The binder covers a mostly helical surface on a cytoplasmic protein from the Bacteroidota/Chlorobiota group. Residues from both ends of the target sequence form this patch, which mixes leucines and isoleucines with polar and charged side chains. The binder is a nanobody, and each chain is numbered sequentially, without an antibody numbering scheme. Every statement about binding rests on a prediction of the interface, so structures and outcomes alike are computed rather than measured.

Target sequence: MDKQILIDLVTKRMPFGKYKGKLLCDIPEHYLVWMHGQGFPEGKLGMWLHTLYEIRLNGLEDILRELRRNY

Starting nanobody: QVQLVESGGGLVQPGGSLRLSCAASGFGSFLFYLTTLGWFRQAPGQGLEAVAAIQGVLDSIYYADSVKGRFTISRDNSKNTLYLQMNSLRAEDTAVYYCAASNGTDLTNASYYKYWGQGTLVTVSS

This is the structural model for those sequences.
């Protein structure tokens, strides 16, 4: 895993949809679960959202919170 | 299922060295990199003490004051293995050493560590 992917989760914003403008790391878990069922978008955004989904599924969100403090 | 298996313990004279290994299995493709990994020890009749811990994403490393300069924690992500190099060993280092893993960012609080190995005994004695 590239650390830059984690930095992107705490710095990049959702470009469309219900949570447009929210930091990716702030997207609610229930929305990520729904997107997982529908299929994540193609490209970088889909990779970011899938990574975020996996982080939350494994209870690793504290790492993102600490990383966010540096950006 | 996550499993941690320690090895490398044994009997050693004061001033000697040992290298502990902790083989991790059951982590997903990136979870070993993300988790906080630590070494804890328990001497006879004593409580559990955090010895060293590492969080690679946050670049955080902890050493107990009693081991600073003598012990080195490291990990090999390609082998999912955590190490503790113990140099200049002293009688007070005698303990059972445990490898542990946590999904949180706290390095020293054992109650936050979800996964534990069986322990490996280190005896430092003449």

Each candidate carries one swap in the nanobody and is compared with the reference, the best design up to that point. The starting nanobody is the initial reference.

Swapping leucine 31 to isoleucine in CDR1 improves predicted binding. The starting nanobody cannot be placed reliably on the target, whereas here Ile31 rests against target Asn58 and Leu60. The two side chains are equal in size and both hydrophobic, so the gain probably comes from shape, with isoleucine branching nearer the backbone. This candidate becomes the reference.

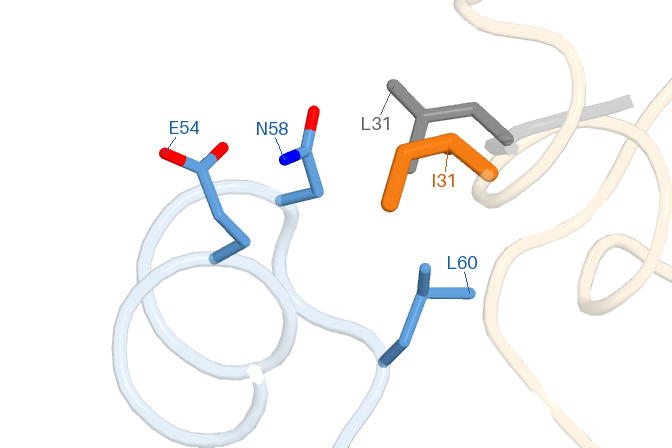
Leucine 31 to isoleucine, with the old side chain in gray, the new one in orange and target Glu54, Asn58 and Leu60 in blue. Here and below, any dashes link polar atoms that lie close in one sampled model; the text follows the consensus of the predictions, so the two can differ.

With glycine 28 to threonine, also in CDR1, predicted binding is improved. Neither residue keeps a steady hold on the target, so contacts do not explain the gain. Threonine allows fewer backbone conformations than glycine and may steady the loop. Thr28 is carried forward with Ile31.

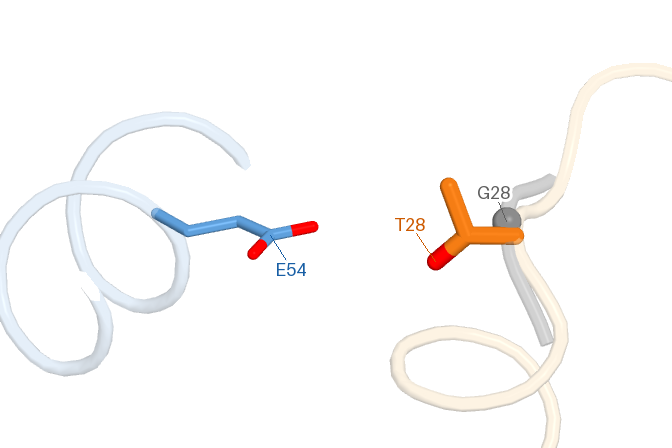
Glycine 28 to threonine, shown with target Glu54.

Changing tyrosine 33 to serine in CDR1 reduces predicted binding. The tyrosine lies against target Met1, which the much smaller serine only grazes. Binder Leu34 picks up contact with Met1, but binder Leu58 loses target Leu67. The ring seems to supply packing that serine cannot replace, and the reference keeps Tyr33.

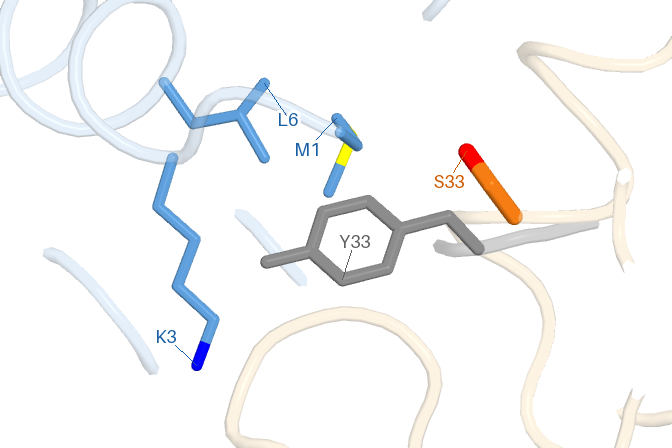
Tyrosine 33 to serine, shown with target Met1, Lys3 and Leu6.

For isoleucine 31 to lysine, predicted binding is reduced. In the reference, Ile31 fits against target Glu54, Asn58 and Leu60, while lysine merely brushes the last two and forms no salt bridge with the glutamate. Binder Phe30 also trades target Leu6 for Glu54, and binder Leu34 gains target Met1. A flexible, charged chain appears to fill this spot less well than a compact hydrophobic one.

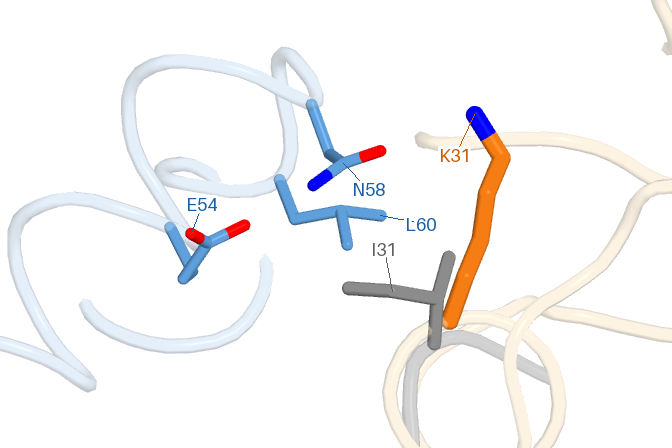
Isoleucine 31 to lysine, shown with target Glu54, Asn58 and Leu60.

In CDR2, glutamine 55 to isoleucine reduces predicted binding. The new side chain packs against target Ile63, which the glutamine hardly reaches in this reference, but binder Val57 loses its own contact with Ile63. The two binder residues may be competing for the same surface, so adding a hydrophobic contact need not bring a net gain. Gln55 stays.

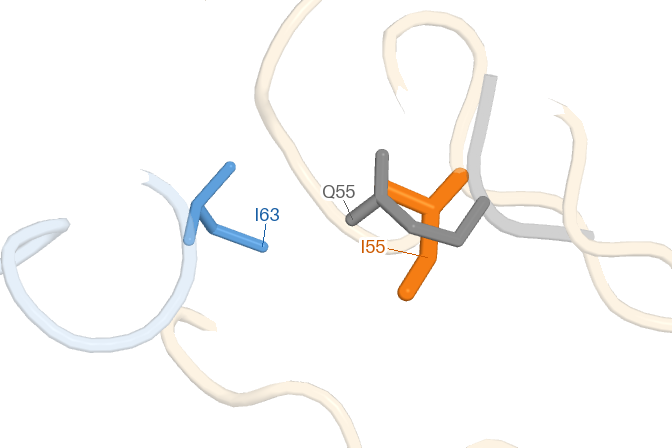
Glutamine 55 to isoleucine, shown with target Ile63.

Swapping leucine 34 to tryptophan in CDR1 greatly reduces predicted binding. Leu34 sits against a hydrophobic cluster of target Leu6, Ile55 and Leu60, and with tryptophan the nanobody has no dependable placement. The likeliest reading is that the double ring is too bulky for a space that suits leucine. The swap is dropped.

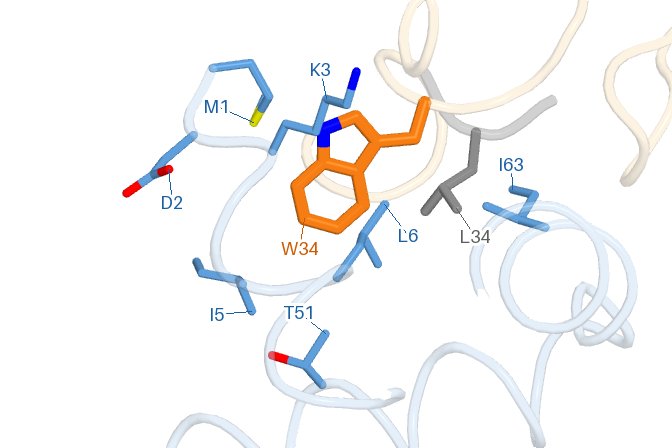
Leucine 34 to tryptophan, shown with target residues including Met1, Leu6, Thr51 and Ile63.

With isoleucine 31 to asparagine, predicted binding is sharply reduced. Asparagine still touches target Asn58 and adds a hydrogen bond to it, but gives up isoleucine's contacts with target Glu54 and Leu60. Elsewhere, binder Phe30 exchanges target Leu6 for Glu54, and binder Asn103 loses target Gly59. The hydrogen bond apparently cannot pay for the lost packing, and Ile31 remains.

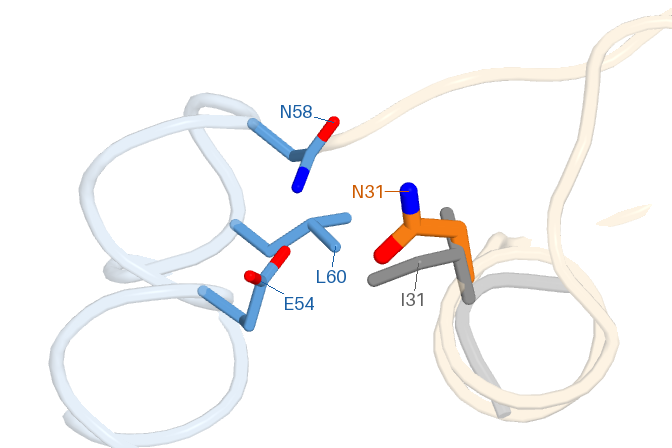
Isoleucine 31 to asparagine, shown with target Glu54, Asn58 and Leu60.

Phenylalanine 30 to methionine, in CDR1, leaves predicted binding essentially unchanged. The ring spans target Met1, Leu6, Thr51 and Ile55, whereas methionine lies against target Met1 and Glu54. The contacts alone do not explain why this costs so little, though it suggests that another large nonpolar side chain can serve here. The reference retains Phe30.

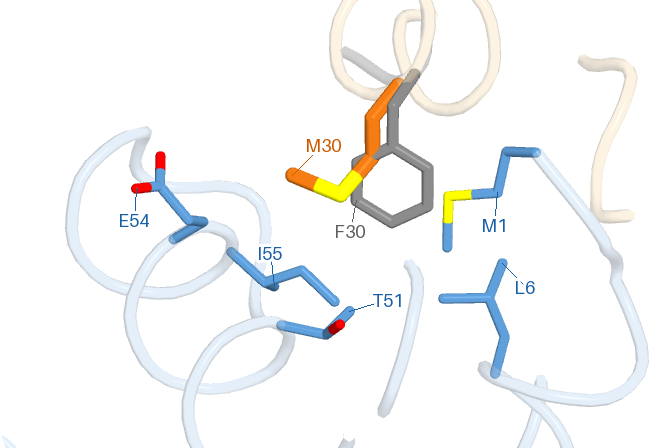
Phenylalanine 30 to methionine, shown with target Met1, Leu6, Thr51, Glu54 and Ile55.

At the same position, phenylalanine 30 to lysine strongly reduces predicted binding. Lysine keeps only target Met1, losing Leu6, Thr51 and Ile55. Methionine loses those same partners without a clear penalty, so the trouble is probably the charge, which is costly to draw out of water beside a largely nonpolar surface. Phe30 stays.

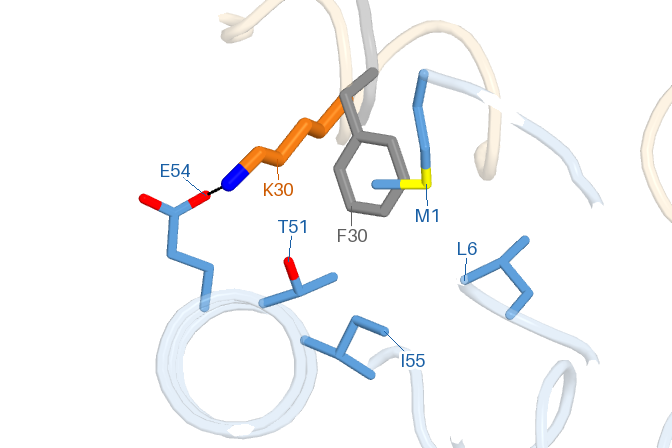
Phenylalanine 30 to lysine, shown with target Met1, Leu6, Thr51, Glu54 and Ile55.

Changing glycine 56 to aspartate in CDR2 improves predicted binding. Neither residue makes a consistent target contact, and binder Phe30 loses its contact with target Met1, so the contacts leave the gain unexplained. A less flexible loop or a longer-range effect of the charge is possible. The new reference carries Thr28, Ile31 and Asp56.

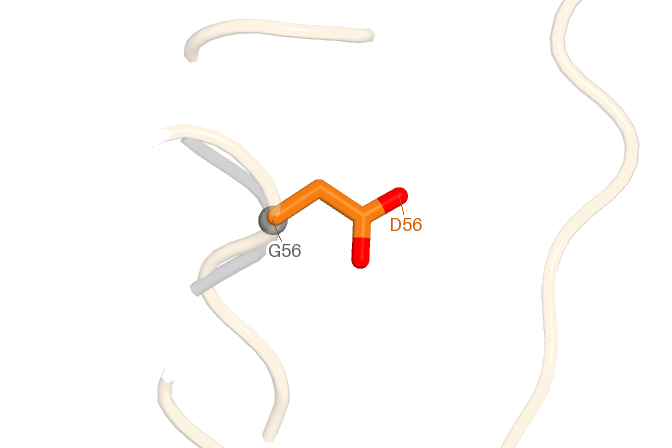
Glycine 56 to aspartate, with no target residue close enough to be drawn.

When the swap is glutamine 55 to glutamate, predicted binding is greatly reduced. Gln55 now rests on target Ile63, and the similarly shaped glutamate does too, so packing does not account for the difference. A negative charge may be poorly tolerated against that hydrophobic residue, especially next to the binder's own Asp56. The neutral amide is kept.

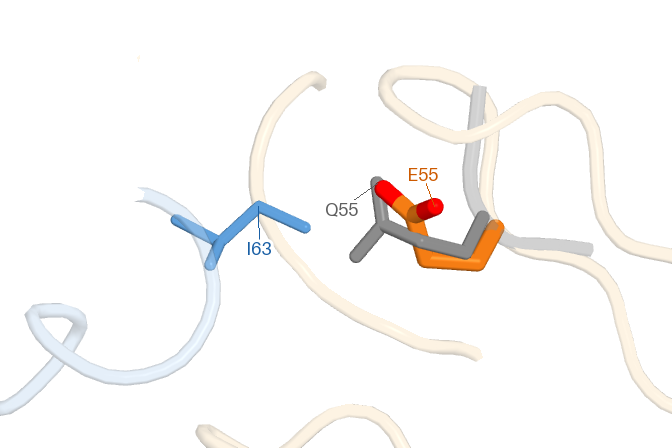
Glutamine 55 to glutamate, shown with target Ile63.

Threonine 28 to lysine leaves predicted binding about the same. Unlike threonine, lysine reaches the target, forming a salt bridge with Glu54. Binder Phe30 gains target Met1 and Glu54 but loses Leu6, while binder Gln55 and Asn103 lose their packing against target Ile63 and Gly59, respectively. These gains and losses may cancel, and Thr28 remains in the reference.

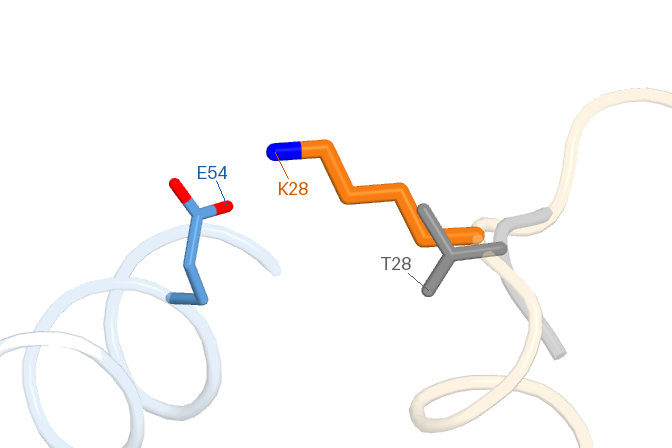
Threonine 28 to lysine, shown with target Glu54.

The candidate with isoleucine 31 to glutamine has reduced predicted binding. Glutamine holds on to target Asn58 but not Leu60. New contacts from binder Phe30 to target Met1 and Glu54, and from binder Tyr33 to target Leu6, do not make up the difference. Lysine, asparagine and glutamine all weaken or lose the Leu60 contact, which suggests that it is an important part of what Ile31 provides.

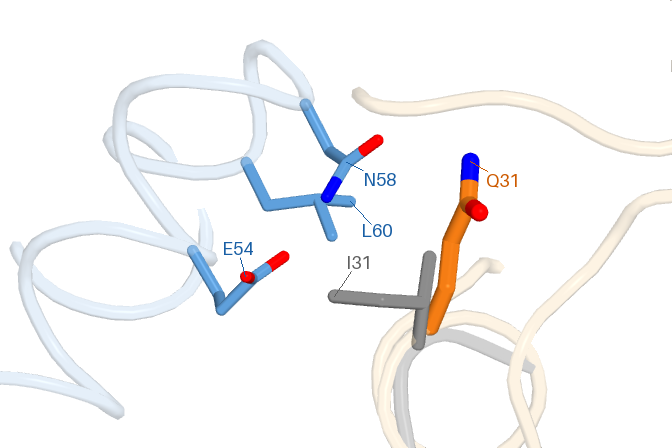
Isoleucine 31 to glutamine, shown with target Glu54, Asn58 and Leu60.

After swapping aspartate 59 to glutamate in CDR2, predicted binding is effectively unchanged. Both acids form a salt bridge with target Lys3, and binder Phe30 regains target Met1. The flexible lysine can presumably meet a carboxylate at either length. The reference keeps Asp59.

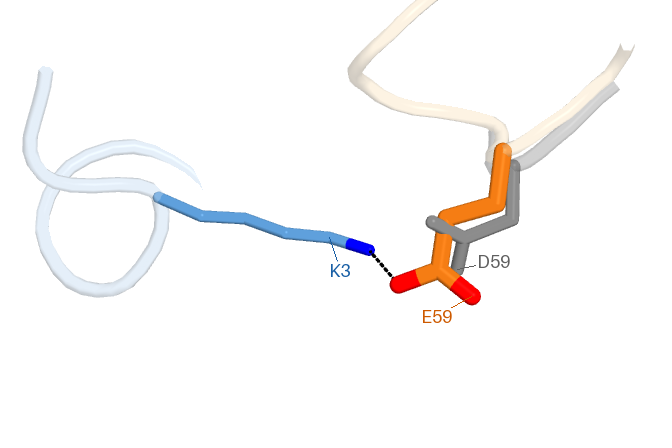
Aspartate 59 to glutamate, shown with target Lys3.

Serine 29 to threonine, in CDR1, makes no appreciable difference to predicted binding. Either residue only skims target Met1, so the extra methyl group seems to have little to press against. Binder Phe30 gains Met1, while binder Gln55 loosens from target Ile63. Ser29 is retained.

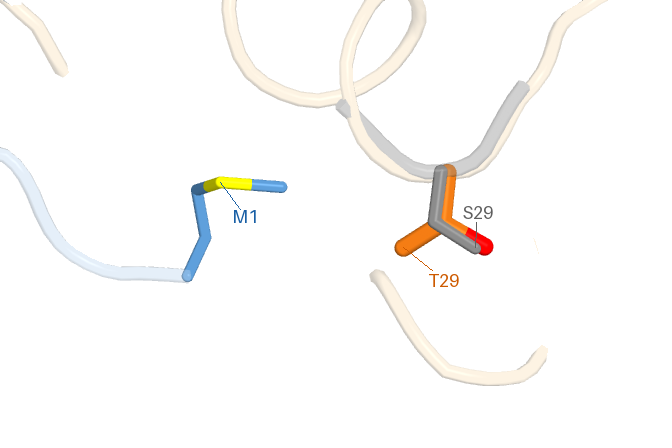
Serine 29 to threonine, shown with target Met1.

With leucine 58 to proline in CDR2, predicted binding is severely reduced. Leu58 lies against target Glu66 and Leu67, whereas the proline candidate cannot be positioned with confidence. Proline offers less hydrophobic reach and also constrains the backbone, so it may both remove packing and distort the loop that carries binder Val57 and Asp59. The swap is not kept.

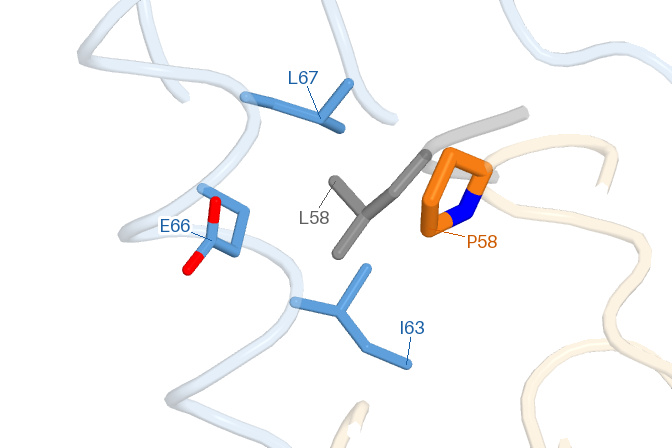
Leucine 58 to proline, shown with target Ile63, Glu66 and Leu67.

The best design in the series combines glycine 28 to threonine, leucine 31 to isoleucine and glycine 56 to aspartate. Its predicted binding is greatly improved over the start, and its interface is modelled with moderate confidence.

Final nanobody: QVQLVESGGGLVQPGGSLRLSCAASGFTSFIFYLTTLGWFRQAPGQGLEAVAAIQDVLDSIYYADSVKGRFTISRDNSKNTLYLQMNSLRAEDTAVYYCAASNGTDLTNASYYKYWGQGTLVTVSS

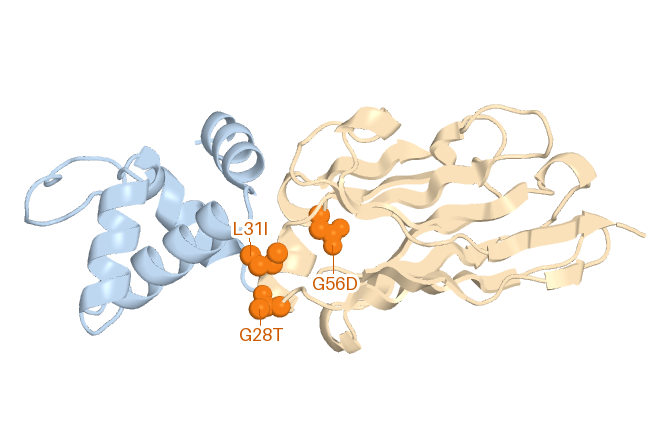
The whole final complex, with the target in pale blue, the binder in pale orange and the side chains that differ from the start as orange spheres.

On this target, the predictions favor hydrophobic side chains of well-matched size and shape. In CDR1, Phe30 covers target Leu6, Thr51 and Ile55, and methionine does about as well at that position. Ile31 meets target Asn58 and Leu60 and is preferred even to leucine. Tyrosine is preferred to serine at binder position 33, against target Met1, and Leu34 fits against target Leu6, Ile55 and Leu60.

In CDR2, the predictions favor neutral Gln55 beside target Ile63 and Leu58 against target Glu66 and Leu67, while either acid at position 59 pairs with target Lys3. Binder Val57 makes a backbone hydrogen bond to that lysine and touches target Leu6, Ile63 and Leu67. CDR3 adds Asn103 against target Gly59 and Leu60, and Thr105 against target Asp62, Ile63 and Glu66. No candidate varies these last three binder residues, so their preferences are unknown. Threonine at binder position 28 and aspartate at 56 are favored over glycine despite having no steady target contact.

The predictions weigh most heavily against lysine at binder position 30, asparagine at 31, tryptophan at 34, glutamate at 55 and proline at 58. They also disfavor lysine or glutamine at 31 and isoleucine at 55. Overall, they favor preserving the existing packing over adding a hydrogen bond or hydrophobic contact at its expense.